Engineer: A glutamate on a helix of the sporulation transcriptional regulator SpoIIID meets both CDR2 and CDR3 of our starting nanobody.

The target sequence is: MKGYIEERAIELAGFIIENNATVRAAAKKFGISKSTVHKDVTERLAKINTVLAEETKKVLEKNKAERHIRGGMATKAKYKQRSEAMLKKKRENDKYKHG

The starting nanobody, our first baseline, is: EVQLLESGGGLVQPGGSLRLSCAASGFTSDNFALSWVRQAPGKGPEWVSGIRLKDGNTYYADSVKGRFTISRDNSKNTLYLQMNSLRAEDTAVYYCARAIPKFYDNLGALDYRGQGTLVTVSS

A model of the two together, with the target as the first chain:
Amino acid sequence: MKGYIEERAIELAGFIIENNATVRAAAKKFGISKSTVHKDVTERLAKINTVLAEETKKVLEKNKAERHIRGGMATKAKYKQRSEAMLKKKRENDKYKHG
Amino acid sequence: EVQLLESGGGLVQPGGSLRLSCAASGFTSDNFALSWVRQAPGKGPEWVSGIRLKDGNTYYADSVKGRFTISRDNSKNTLYLQMNSLRAEDTAVYYCARAIPKFYDNLGALDYRGQGTLVTVSS
């Protein structure tokens, strides 16, 4: 039983990180509640792999900050996120040379 | 239960070749990468190669580029590492690890499940 929940936390992290996904989107994809997603990728994931927990948290905090902006002008800012993904890919390639 | 079972290690002479296998099971998502990591006696772990499951993109450490080839049999969920032109410094225990694709080469983020397979390159 613990193995299943831990695996779910890892798969949720992967989905969130790779797709820059919200808690709501992850909950819909996995067929579980938003509160379960949040608990999995914060509390549970941190006990499994701290690097993944930190990276997932960065995505969720960015999405939360964008939600606050969304009330006025966040729609326009949303279309800029594609550039961030391209920059992250470049950074991962540089890291590849040192691995 | 997730399993990553390494096999194919052995004793081989310098300049020789060896093919490692990793039987992956217990997960169905292609939102992962699989990586080979090695640990030589008395040294820390070193990322060797990775493949993203969704698109098949491959990656190699500079130390093995041109000599090693990572590949995957999608129908069997089996990862391979073809190692050619082996050198004494390739002697290590080789581990198969699962990764979030963005972090295929981040040793701290890798998920190791097997005991590894020993490759000894010696004359």

Analyst: That is target E18, numbering each chain sequentially rather than by an antibody scheme. It forms a salt bridge with binder R52 and touches binder I100, P101 and K102. All structures and binding effects here come from computation and an interface score, not from experiments.

Engineer: What happens with F32->Y + R98->Y?

Analyst: In CDR1, F32 rests against target I10 and E11, while R98 in CDR3 forms a salt bridge with target E7. The variant is far inferior by the score. It has no reliable pose, and the added hydroxyl, the lost charge or both could be responsible.

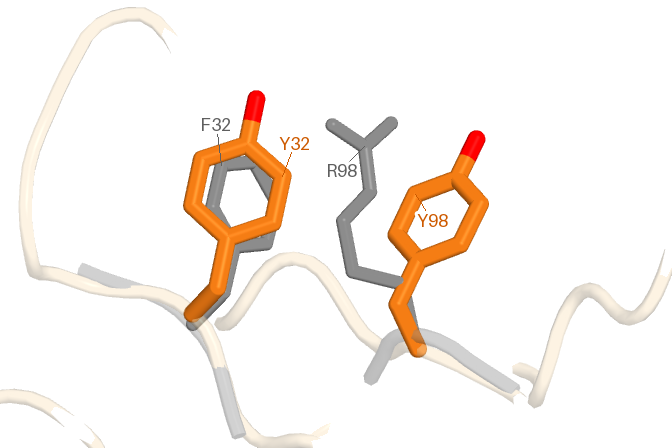
F32->Y + R98->Y, with the old binder overlaid on the new pose, old side chains gray and new ones orange; target residues, blue elsewhere, are too distant to draw. These views use one predicted model apiece and draw its polar contacts as dashes; the text follows the consensus of the predictions, so the two can differ.

Engineer: And Y59->L + F103->S?

Analyst: Y59 in CDR2 has no persistent target contact, whereas F103 in CDR3 lies against target I17 and E55. The modelled interaction gets much weaker. No dependable pose emerges. Losing the ring's packing is a plausible cause, but the mutations aren't separated.

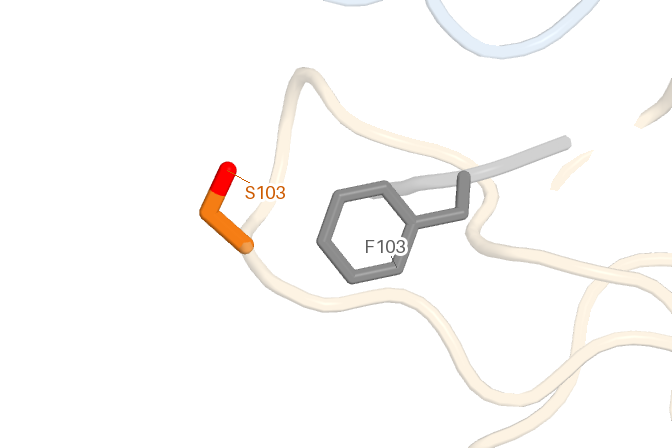
F103->S, with the old binder overlaid on the new pose and no target residue near enough to draw.

Engineer: What about Y104->D?

Analyst: This CDR3 tyrosine makes no consistent contact with the target. Its replacement is far inferior by the score. The binder's placement becomes uncertain, which the contacts don't explain; perhaps the ring supports the loop's shape.

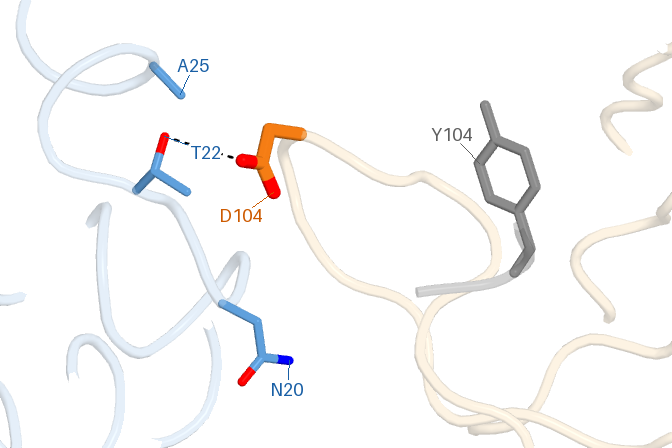
Y104->D near target N20, T22 and A25, with the old binder overlaid on the new pose.

Engineer: How does I100->M fare?

Analyst: I100 in CDR3 nestles among target G14, I17, E18 and L52. With methionine, the modelled interaction weakens sharply. No pose is trustworthy. Both residues are hydrophobic, so isoleucine's compact, branched shape probably matters.

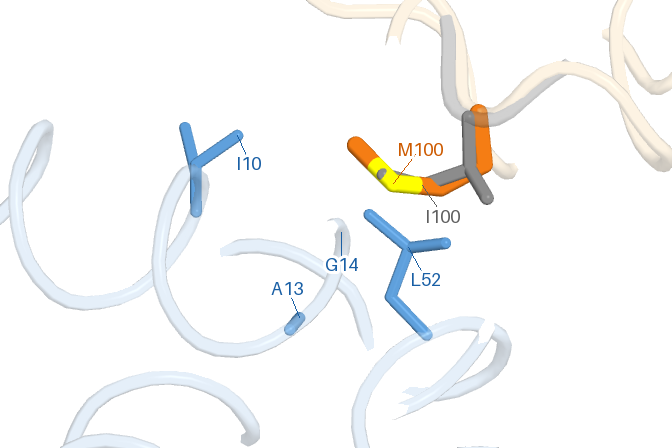
I100->M near target I10, A13, G14 and L52, with the old binder overlaid on the new pose.

Engineer: And Y59->V + R98->L?

Analyst: Y59 has no regular partner on the target, and R98 pairs with target E7. By the score, this variant is greatly inferior. Its pose is unresolved. Both variants lacking R98 fare badly, suggesting that the salt bridge matters, though neither isolates it.

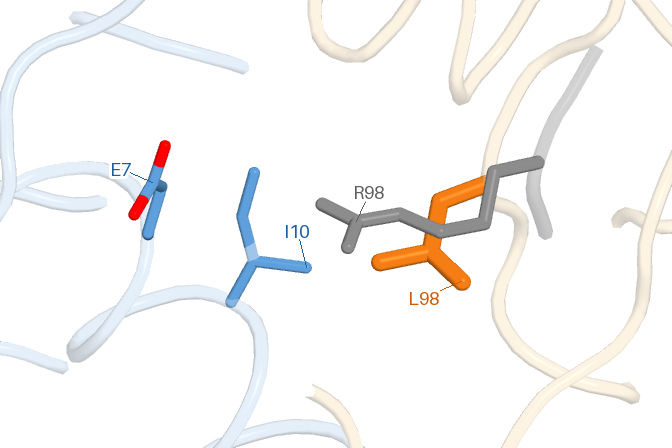
R98->L beside target E7 and I10.

Engineer: What does D105->N do?

Analyst: D105 in CDR3 has no lasting target contact. The modelled interaction gets stronger, and this becomes the baseline. The pose shifts, yet N105 finds no steady partner either. Removing a negative charge may help near this glutamate-rich site, but the contacts don't establish that.

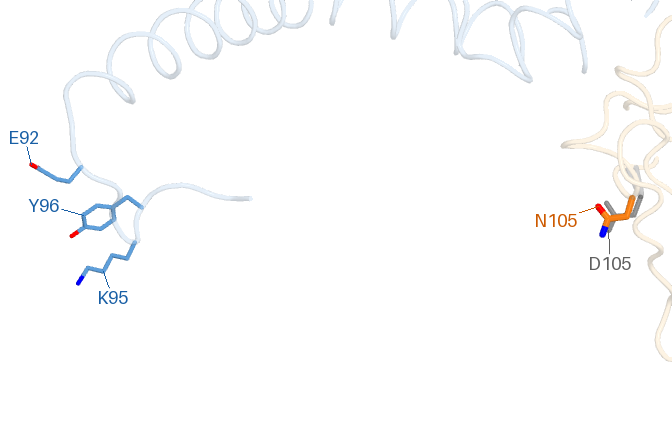
D105->N with target E92, K95 and Y96.

Engineer: How about P101->R?

Analyst: P101 in CDR3 leans on target E18. Arginine is inferior by the score, so proline stays. R101 keeps the packing and adds a salt bridge to E18, while the pose moves. Accommodating the long side chain may cost more than the charge pair returns.

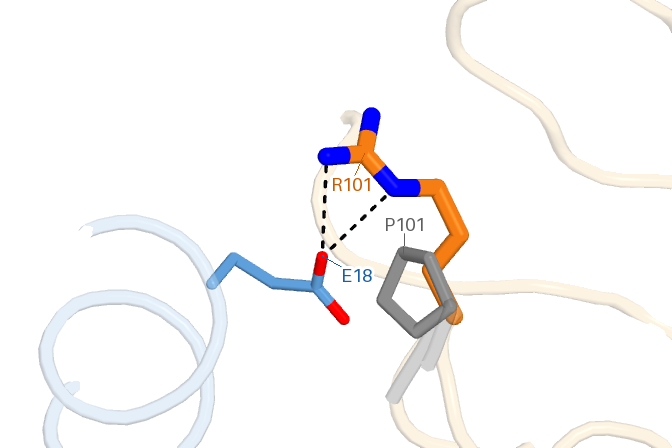
P101->R beside target E18.

Engineer: And L34->M + K102->R?

Analyst: L34 in CDR1 has no stable target contact. K102 touches target I17 and makes a backbone hydrogen bond to E18. The score is essentially unchanged, and neither mutation is kept. M34 stays out of the interface and R102 repeats lysine's contacts, plausibly because both are long and positive and the bond uses the backbone.

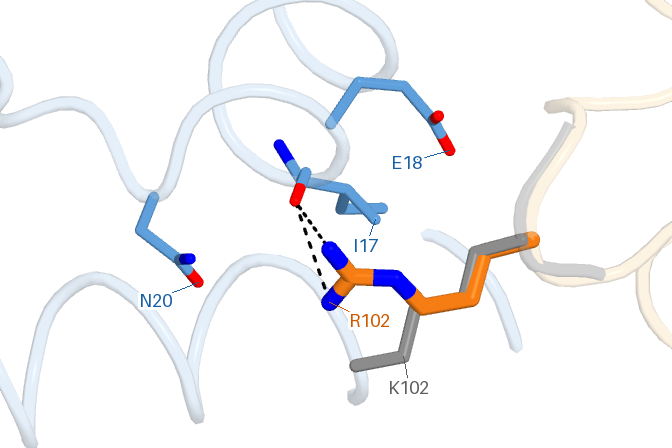
K102->R with target I17, E18 and N20.

Engineer: What comes of F103->N?

Analyst: The phenylalanine ring covers target I17 and E55. Without it, the modelled interaction is far weaker. The binder can't be placed reliably. This single mutation suggests that a small polar side chain can't replace the hydrophobic packing, consistent with the serine variant.

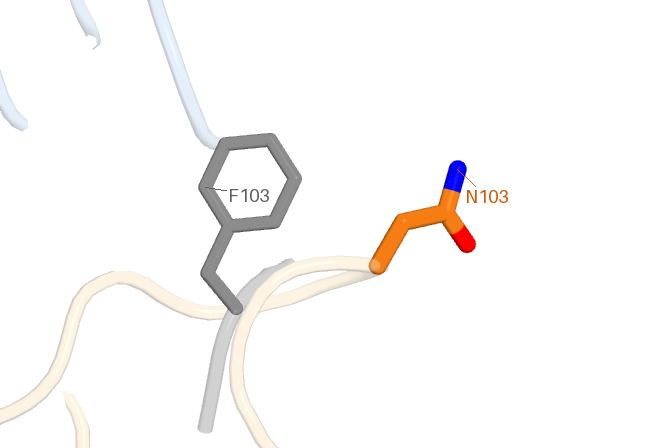
F103->N, with the old binder overlaid on the new pose and no target residue within drawing range.

Engineer: And A109->Y?

Analyst: A109 in CDR3 only grazes target N49 and V51 in this baseline. The variant is inferior by the score. Y109 presses against target V51 and E55 and hydrogen-bonds to E55, and the shifted pose brings binder N31 onto target G14, F15 and E18. However, I100 loses its packing against G14 and E18, and K102 its backbone bond to E18. The bulky ring seems to displace more valuable contacts.

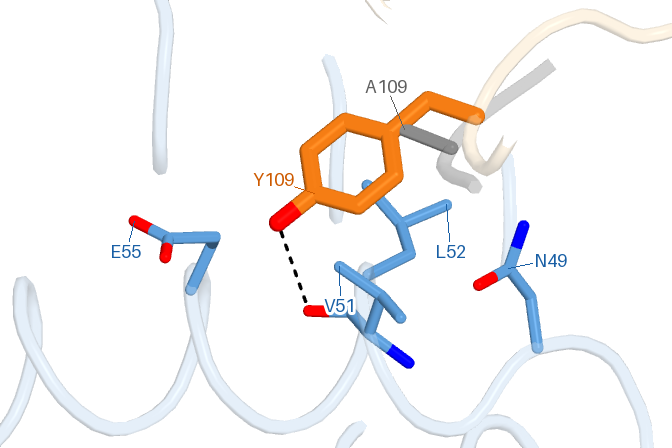
A109->Y among target N49, V51, L52 and E55.

Engineer: What about F103->Y?

Analyst: F103 still sits against target I17 and E55. With tyrosine, the modelled interaction gets weaker. Y103 retains both contacts and adds a hydrogen bond to E55. Elsewhere, target E7 gains a salt bridge with binder R113, but also a like-charged neighbour in binder D111. That repulsion, or the cost of stripping water from the hydroxyl, may outweigh the gains.

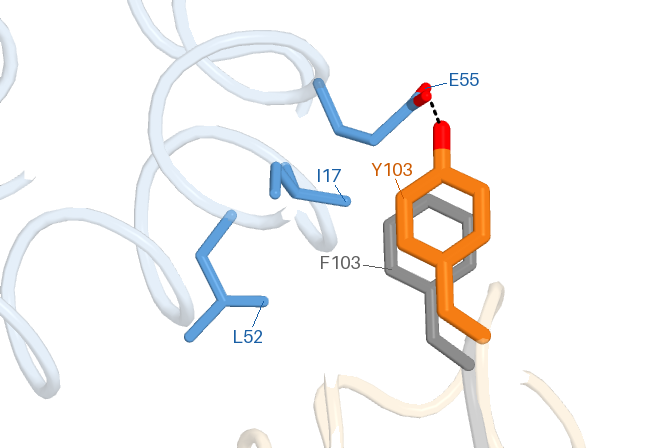
F103->Y with target I17, L52 and E55.

Engineer: How does P101->A compare?

Analyst: The proline's contact is with target E18. Alanine is far superior by the score and joins N105 in the baseline. A101 still touches E18, and the pose adjusts: binder N31 meets target G14 and E18, and R52 regains its starting salt bridge to E18. Since arginine also removes the proline ring, the benefit probably requires a small side chain as well as a freer backbone.

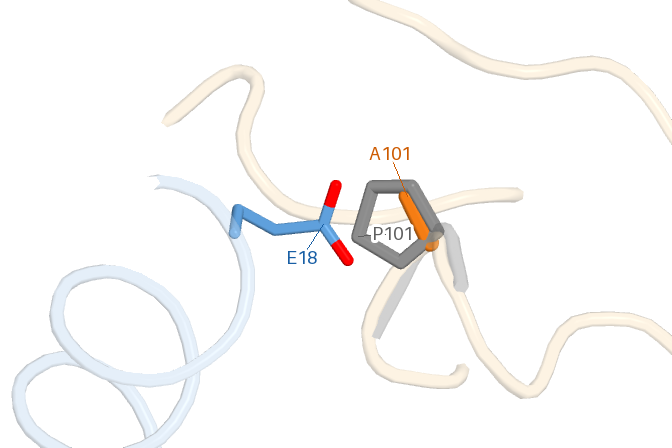
P101->A beside target E18.

Engineer: And F103->L + N105->D?

Analyst: F103 now contacts target I17, L52 and E55, while N105 has no steady partner. The modelled interaction gets stronger, so both mutations carry forward, restoring the original aspartate. L103 rests against E55, and D105 just brushes target K97. A101 gains a backbone hydrogen bond to E18, and K102 gains packing against E18 and a hydrogen bond to I17's backbone. Binder D111 leaves target I10, and binder Y112 loses a hydrogen bond to E7. Leucine may let the loop settle closer, but neither mutation can be credited alone.

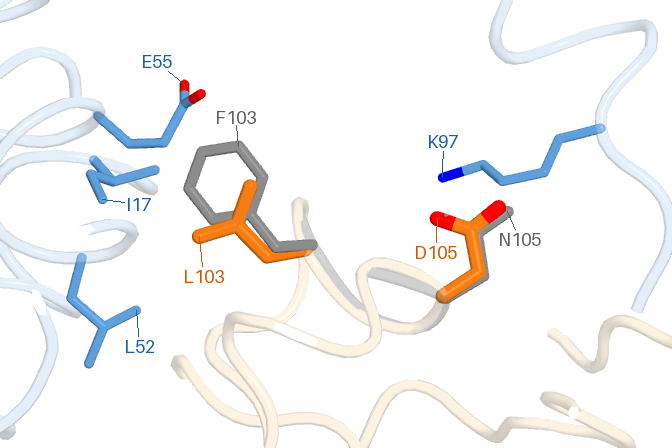
F103->L + N105->D with target I17, L52, E55 and K97, the old binder overlaid on the new pose.

Engineer: From there, what does L103->Y do?

Analyst: The leucine touches target E55. Tyrosine is inferior by the score, so leucine remains. Y103 contacts target I17 and E55 and hydrogen-bonds to E55, but the contacts that A101 and K102 just gained disappear. The larger ring probably holds that stretch of loop away from the helix.

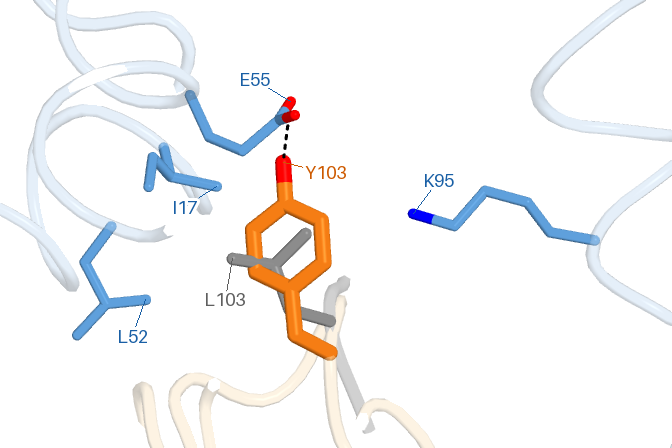
L103->Y with target I17, L52, E55 and K95.

Engineer: What about N31->P?

Analyst: N31 in CDR1 lies against target G14 and E18. The modelled interaction holds about level, and the baseline stands. P31 keeps both contacts, suggesting that they don't need the amide. A101 loses its packing and backbone bond to E18, and the contacts don't explain why that costs nothing evident.

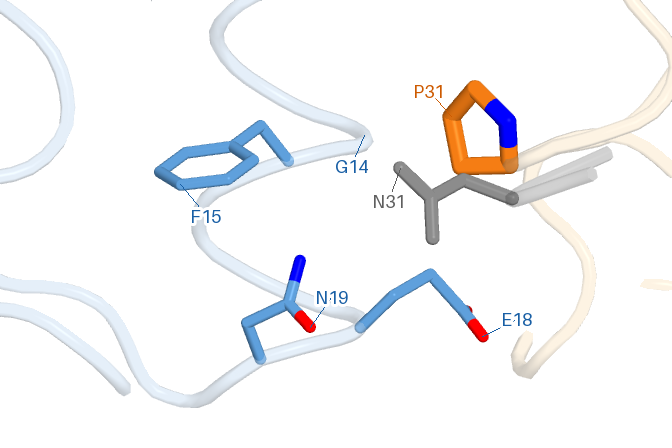
N31->P with target G14, F15, E18 and N19.

Engineer: And A33->S?

Analyst: A33 in CDR1 has no sustained target contact. The variant is comparable by the score and isn't adopted. Serine doesn't engage the target either, so its hydroxyl presumably has little to contribute.

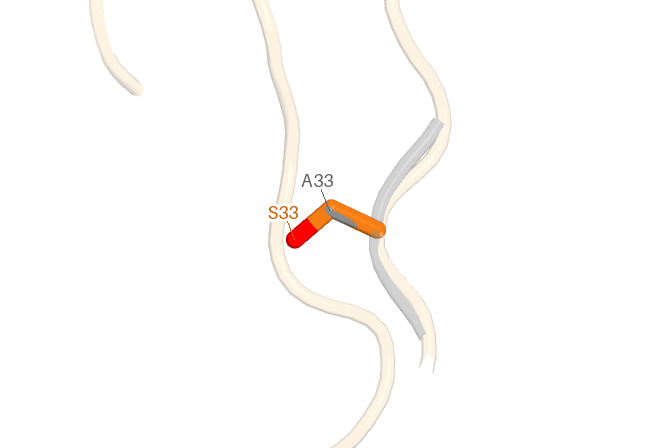
A33->S, with no target residue close enough to draw.

Engineer: Which design ranks highest overall?

Analyst: The one differing from the start by P101->A + F103->L. It is far superior to the start by the score, and its interface is confidently predicted.

Its sequence is: EVQLLESGGGLVQPGGSLRLSCAASGFTSDNFALSWVRQAPGKGPEWVSGIRLKDGNTYYADSVKGRFTISRDNSKNTLYLQMNSLRAEDTAVYYCARAIAKLYDNLGALDYRGQGTLVTVSS

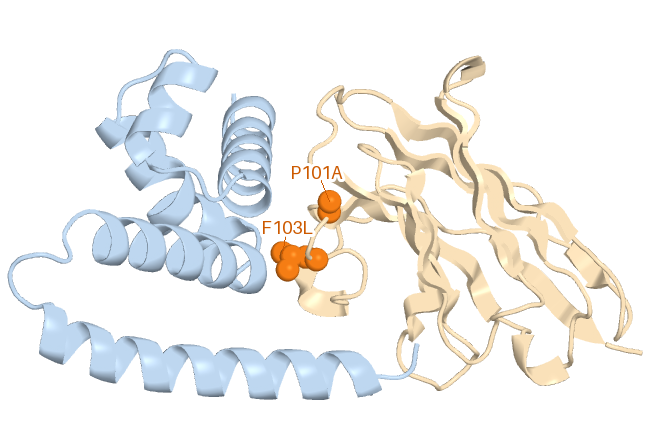
The whole final complex, with the target pale blue, the binder pale orange and side chains differing from the start as orange spheres.

Engineer: So what does this target want from a binder?

Analyst: The predictions favor a CDR3 fitted closely around target I17 and E18. On the binder, that means branched, hydrophobic isoleucine at 100, small alanine at 101, and lysine or arginine at 102 with its backbone bond to E18. Position 103 favors a nonpolar side chain, with leucine in the best design. Around this core, N31 meets target G14 and E18, F32 covers I10 and E11, R98 pairs with E7, and G108 makes a backbone bond to N49.

The predictions argue for keeping Y104 and, less certainly, F32 and R98, which change only in paired mutations. They disfavor methionine at 100, arginine at 101, tyrosine at 109, and small polar residues or tyrosine at 103. Here, an added hydrogen bond or salt bridge tends to count for less than preserving the loop's modelled fit.